Student: How can a binder cover greasy, aromatic side chains while accommodating the arginines and lysine around them? That is the problem at this site on a DUF1018 domain-containing protein.

The target: MTKENKTMDEIHRGLVKKYHTLCTLLGISDDERKTIAASYGVESSRDIDTHDLIDICGKLSAQLNKKQGDDTDKLRKRVMAAIGSWLRSTGRTSNASVIKGIACRCTGYSDFNKIPRERLRNLIGLFNNKQTDARQAEAVKQAMLSETLARYAGGDNVAQA

The starting minibinder: SPNLTEAERLELMRANFFLLEESFETQDRLDYYIENGGSPEQIEKARALLRRIQIAMRNIEKQLQ

Backbone model:
């Protein structure tokens, strides 16, 4: 059966491909990959036995999952700090419930823990760049407000400058 | 909305944040007028502006969902 012959070679090639992808995502260098291959008695990752490739891919996958979770937690902490700092600068209470509510409203998500990393980065930039934007002249702010209200609220509800 | 480009999404987020800032400033002015005997016209103008800002923010937030 072609499936049986195909399965062993294709499984192995797939594992080699998965291994190289995991190494790239974890920042494992070519020199480190040579050291890993040498620990199995071979010169190339492609020569590592299938059983050993399964084992090391499992370990690297677990490391990647932990690293990605840790990175997202770091972004969440930065978002909390940025919004909290902004709230305090306006004289407002900066408890976690208020901060998470603002983050959710600004991104369109209902659960803070489900806000994607890209949106978390957007929030950090938005709230940290506040000082520069907040120093605009009052006349410019009134024109921006009138334009924004016309665009999103409609009608003749323009605030005068 | 799943049809927003990244640029459109960021523009909506920036607009919503700008309106949030303006709502805080407007609320502070309203509170000041109430505490210090502001005219009924000043108070109603601030309240009307706050209502308009809140409508605009809701519309932006619907697009972001």
């Amino acid at each position: 059966m072609t499936k049986e012959n195909k399965t062993m070679d294709e499984i192995h090639r797939g594992l080699v491909k998965k291994y190289h992808t995991l190494c790239t995502l974890l920042g494992i260098s070519d020199d480190e990959r040579k050291t890993i291959a040498a620990s199995y008695g071979v010169e190339s990752s492609r020569d590592i036995d299938t059983h050993d490739l399964i084992d090391i891919c499992g370990k690297l996958s677990a490391q990647l999952n932990k690293k990605q979770g840790d990175d997202t937690d770091k972004l969440r902490k930065r978002v909390m700090a940025a919004i909290g700092s902004w709230l305090r600068s306006t004289g407002r209470t900066s408890n976690a419930s208020v901060i998470k509510g603002i983050a959710c409203r600004c991104t369109g998500y209902s659960d803070f823990n489900k806000i994607p990393r890209e949106r978390l980065r957007n929030l950090i930039g938005l709230f940290n760049n506040k000082q520069t934007d907040a120093r605009q002249a009052e006349a410019v702010k009134q024109a921006m407000l009138s334009e924004t209200l016309a665009r999103y609220a409609g009608g003749d509800n323009v605030a005068q400058a | 909305s799943p049809n927003l480009t990244e640029a459109e999404r960021l523009e909506l987020m920036r607009a919503n944040f700008f309106l949030l800032e303006e709502s805080f400033e407007t609320q502070d002015r309203l509170d000041y007028y109430i505490e210090n005997g502001g005219s009924p016209e000043q108070i109603e103008k601030a309240r009307a502006l706050l209502r308009r800002i809140q409508i605009a923010m809701r519309n932006i937030e619907k697009q972001l969902q």

Tutor: Every structure and outcome here is a computed prediction, untested by experiment. Mutations always refer to the two-helix binder.

Student: In the first helix, Phe17 rests against the target's Trp86, Leu126 and Phe127. What does F17E do?

Tutor: Predicted binding is far weaker, with no reliable placement of the binder. Burying a carboxylate among those nonpolar groups is probably too costly.

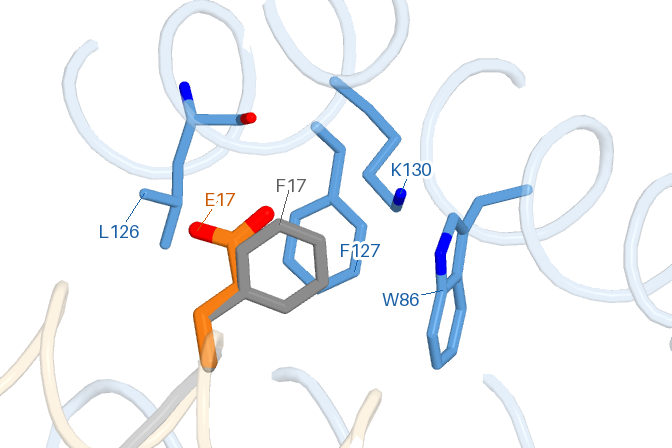
F17E on the earlier pose, with the old side chain gray, the new orange, and target Trp86, Leu126 and Phe127 blue. Here and below, any dashes link polar atoms that lie close in one sampled model; the text counts only contacts that most of the models share.

Student: Arg52, in the second helix, touches target Leu149 and Asn157 and hydrogen-bonds to the Leu149 backbone. What about R52K?

Tutor: Expected affinity is about the same, so the start remains the running best. Lysine meets target Leu149 and Asp156, suggesting that the hydrogen bond is dispensable.

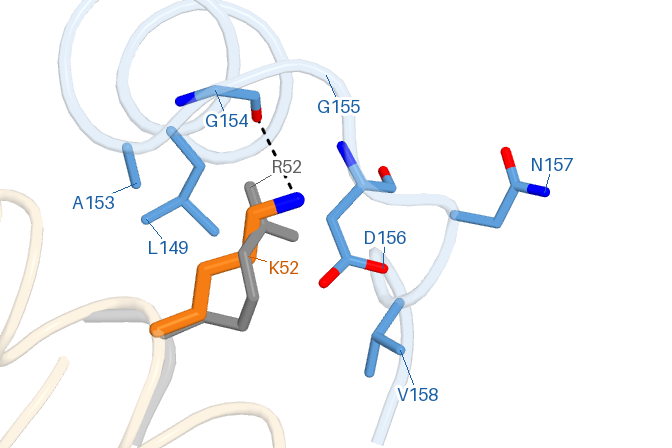
R52K beside target Leu149, Asp156 and Asn157.

Student: L12I/F24S changes two first-helix residues. Leu12 touches target Tyr152, while Phe24 covers target Trp86, Leu87, Thr90 and Arg92.

Tutor: This candidate comes out far behind in the prediction, without a dependable pose. Losing the broad aromatic contact is a plausible cause, but neither mutation is tested alone.

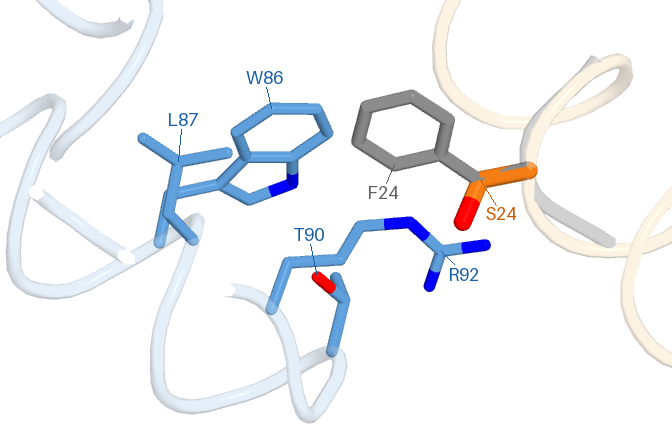
F24S on the earlier pose, with target Trp86, Leu87, Thr90 and Arg92.

Student: Does R52E, reversing the charge beside target Leu149, matter?

Tutor: The prediction hardly moves. Glutamate still leans on Leu149, so positive charge seems unnecessary here.

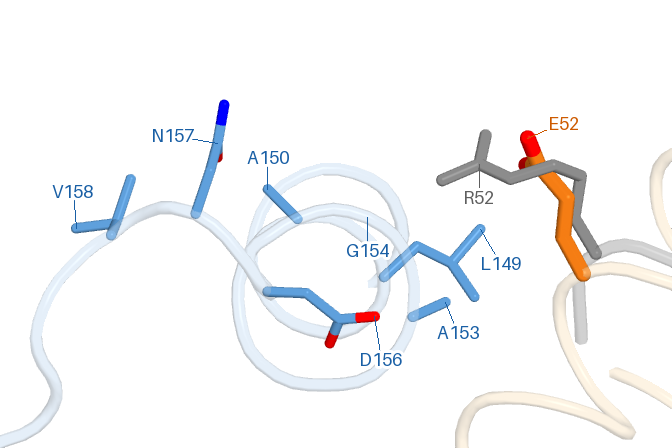
R52E near target Leu149 and Asn157.

Student: Early in the first helix, Glu6 forms a salt bridge with target Arg119, and Leu10 touches target Asn122. And E6N/L10K?

Tutor: It is predicted to impair binding. Asn6 hydrogen-bonds to target Glu118, and Lys10 stays against Asn122. Losing the bridge or adding positive charge near Arg119 could be responsible.

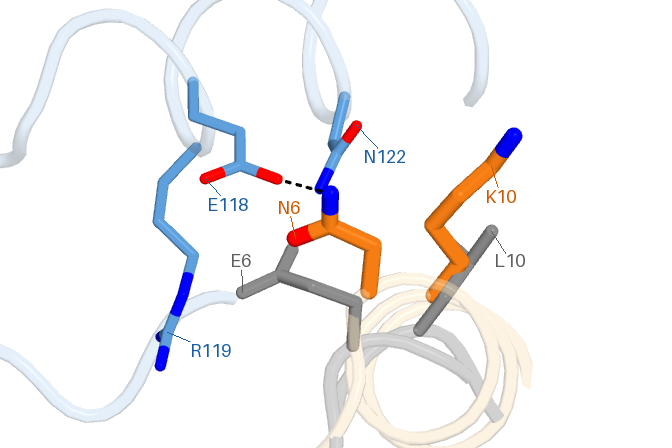
E6N/L10K with target Glu118, Arg119 and Asn122.

Student: Ala56, in the second helix, lies against target Tyr152 and Ala153. How does A56W fare?

Tutor: It is expected to reduce affinity sharply, and no convincing complex emerges. There is probably no room for an indole where the methyl group fits.

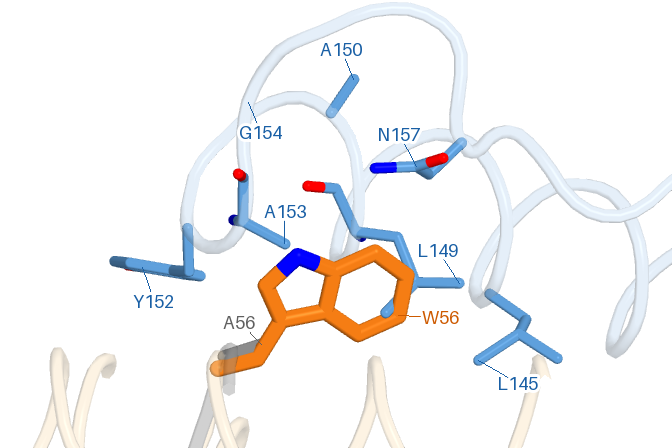
A56W on the earlier pose, with target Tyr152 and Ala153.

Student: Near that helix's end, Gln63 only grazes target Tyr152. What of Q63E?

Tutor: Predicted binding is essentially unchanged. Glu63 has no lasting target contact, so the position looks peripheral. Elsewhere, binder Met13 picks up target Thr107.

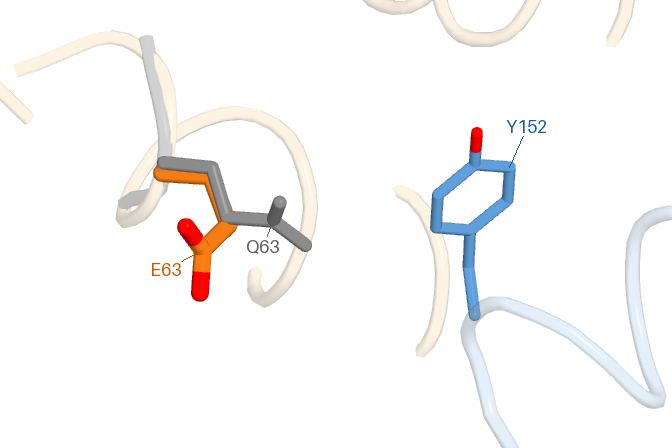
Q63E beside target Tyr152.

Student: R52I puts a branched hydrocarbon where arginine meets target Leu149 and Asn157. What follows?

Tutor: It comes out roughly level in the prediction. Isoleucine keeps the Leu149 contact, which quite different side chains can apparently supply.

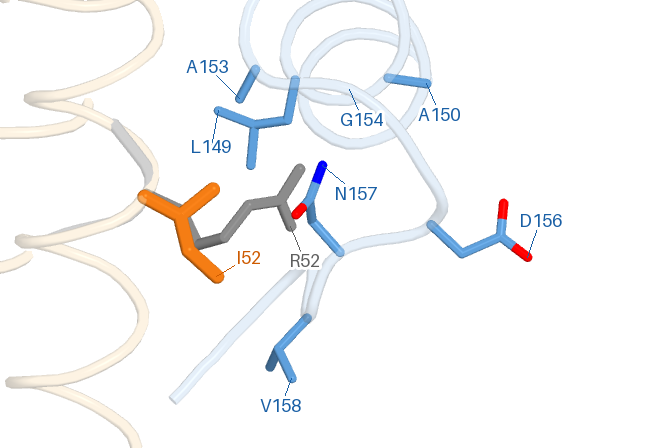
R52I near target Leu149 and Asn157.

Student: Arg14, in the first helix, lies against target Leu126. What happens with R14L?

Tutor: Predicted binding is weaker, and the binder moves. Leu14 now meets target Met1, Ile11, Leu15 and Ile54, and the salt bridge from binder Glu6 to target Arg119 disappears. The added hydrophobic surface may favor a competing placement.

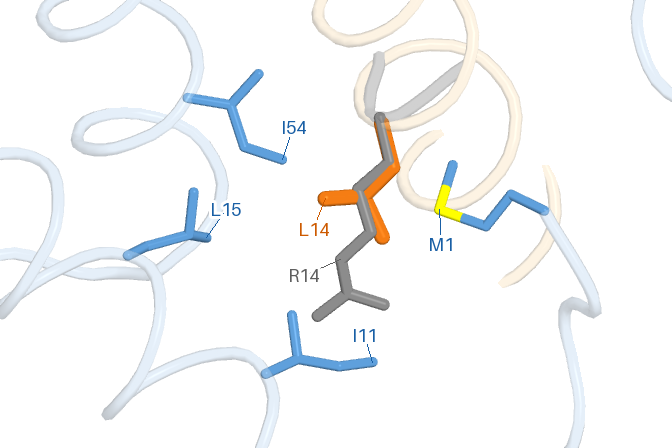
R14L with the old binder overlaid on the new pose, near target Met1, Ile11, Leu15 and Ile54.

Student: And R14M, offering target Leu126 an unbranched chain?

Tutor: That candidate falls far behind in the prediction, with no trustworthy pose. Arginine's charge or reach may matter, though its Leu126 contact alone doesn't explain the loss.

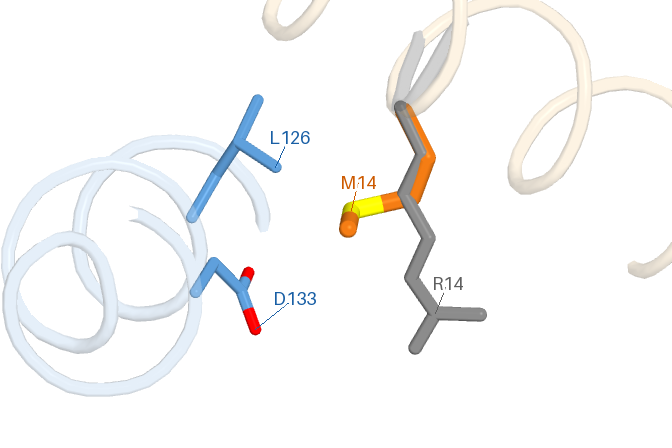
R14M on the earlier pose, with target Leu126 and Asp133.

Student: What about D28Y/R52Y? Asp28, in the first helix, pairs with target Arg92, and Arg52 sits against target Leu149.

Tutor: The pair is expected to reduce affinity. Tyr28 finds no stable partner, Tyr52 touches target Leu149 and Val158, and binder Ile53 loses target Leu145. Given the tolerance at position 52, the lost salt bridge is the likelier cause, but tyrosine's bulk there could contribute.

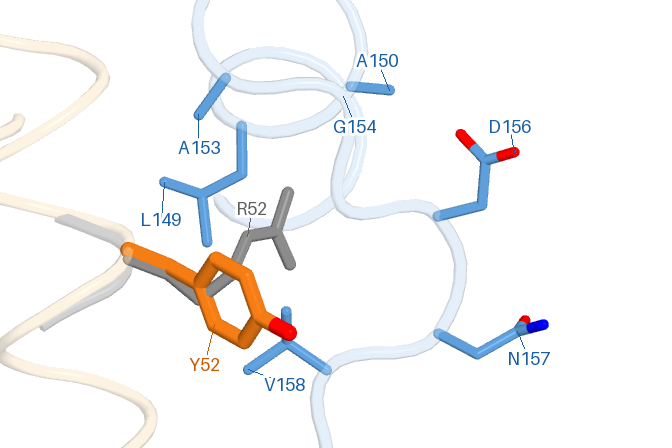
R52Y near target Leu149 and Val158.

Student: R14E/F17H alters both the arginine on target Leu126 and the ring on target Trp86, Leu126 and Phe127. The result?

Tutor: Predicted binding is much weaker, and the placement is uncertain. Both positions are sensitive in other candidates, so either the charge reversal or the more polar ring might suffice.

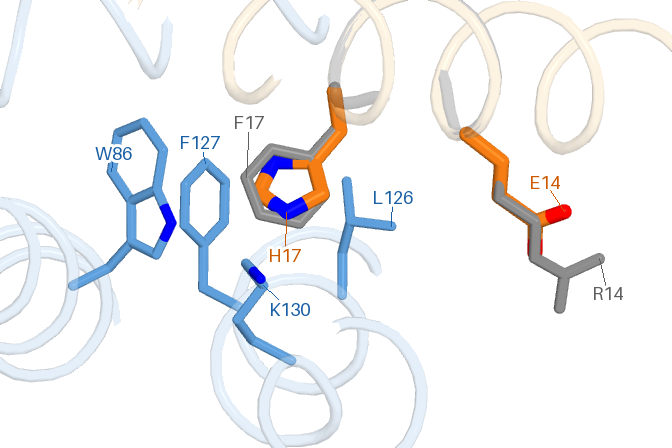
R14E/F17H on the earlier pose, with target Trp86, Leu126 and Phe127.

Student: In the first helix, Glu11 forms a salt bridge with target Arg151, while Asn16 just brushes target Arg105 and Cys106. What does E11A/N16Y do?

Tutor: It is predicted to improve binding and becomes the running best, so both mutations carry forward. Ala11 makes no persistent contact, but Tyr16 lies against Arg105 and Cys106 and hydrogen-bonds to the arginine. Binder Met13 and Phe17 also reach Cys106, and Phe17 gains target Ile102, while binder Gln65 leaves target Gly108. The ring plausibly fills unused space, although its effect cannot be separated from alanine's.

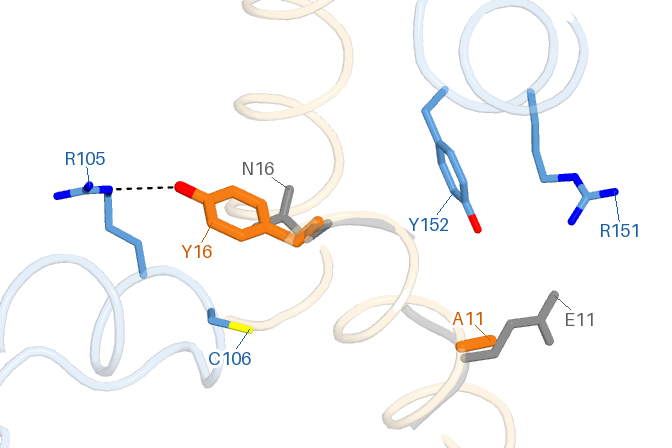
E11A/N16Y with target Arg105, Cys106, Arg151 and Tyr152.

Student: Met13, in the same helix, now nestles among target Cys106, Asn122, Leu123 and Leu126. How about M13R?

Tutor: It is predicted to impair binding severely, leaving no credible pose. The likely problem is a charge forced into a largely nonpolar pocket.

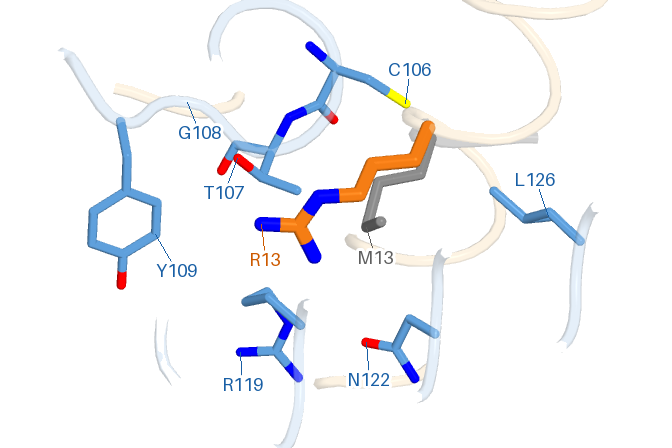
M13R on the earlier pose, with target Cys106, Arg119, Asn122 and Leu126.

Student: Leu64 ends the second helix, skimming target Arg105 through Gly108. And L64T?

Tutor: Expected affinity is similar, so leucine stays. Threonine also makes only glancing contacts, suggesting a minor position. Binder Arg9 loses its packing against target Arg119, and binder Met13 and Arg14 lose target Leu126, without evident cost.

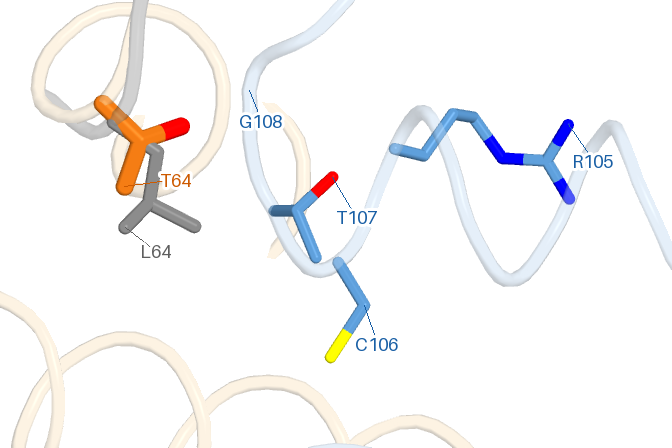
L64T beside target Arg105, Cys106, Thr107 and Gly108.

Student: Y16W replaces the tyrosine that touches target Cys106 and hydrogen-bonds to target Arg105. How does it compare?

Tutor: Predicted binding is stronger, making this the running best. Trp16 loses the hydrogen bond but spans target Ile102, Arg105 and Cys106. Binder Gln65 regains target Gly108, while binder Phe17 gives up Ile102 and Cys106, and binder Met13 loses target Leu126. The broader ring's packing probably outweighs those losses.

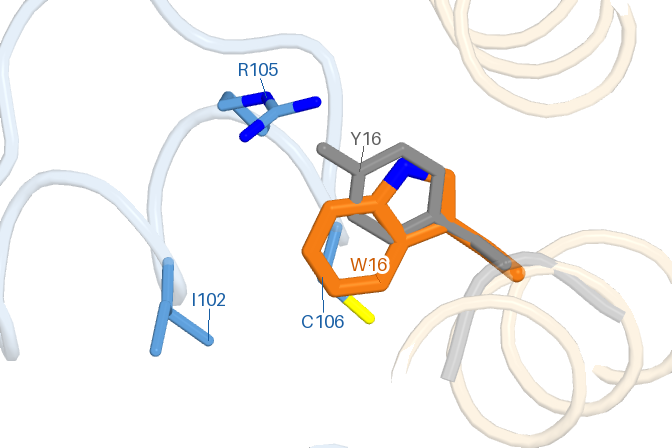
Y16W with target Ile102, Arg105 and Cys106.

Student: Which design is best overall?

Tutor: The one carrying E11A/N16W relative to the start. It comes out far ahead of that design in the prediction, with a confidently modelled interface.

Its sequence: SPNLTEAERLALMRAWFFLLEESFETQDRLDYYIENGGSPEQIEKARALLRRIQIAMRNIEKQLQ

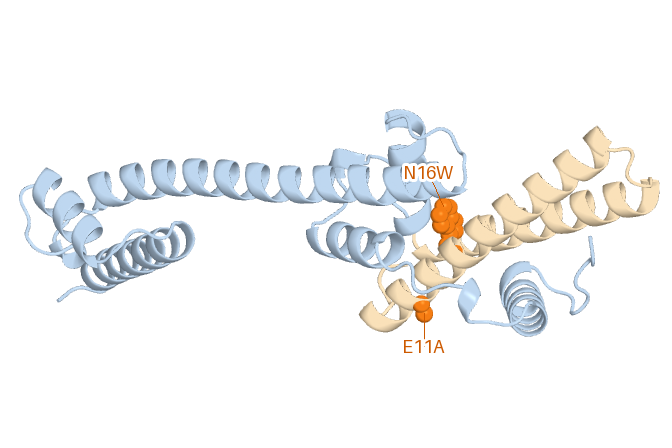
The final complex, with the target pale blue, the binder pale orange and the E11A/N16W side chains as orange spheres.

Student: So what does this target want from a binder?

Tutor: The predictions favor a nonpolar core: a large aromatic at binder position 16 against target Ile102, Arg105 and Cys106, binder Phe17 and probably Phe24 around target Trp86, and binder Met13 by target Leu123. They also favor a small residue at binder position 56 and arginine at 14. Acidic residues at 6 and 28, facing target Arg119 and Arg92, look worth keeping, though that evidence comes from paired mutations.

Binder positions 52, 63 and 64 tolerate the single mutations tried, and the best design does without the Glu11 salt bridge. The predictions argue against charge at 13 or 17, bulk at 56, and hydrophobic replacements for Arg14.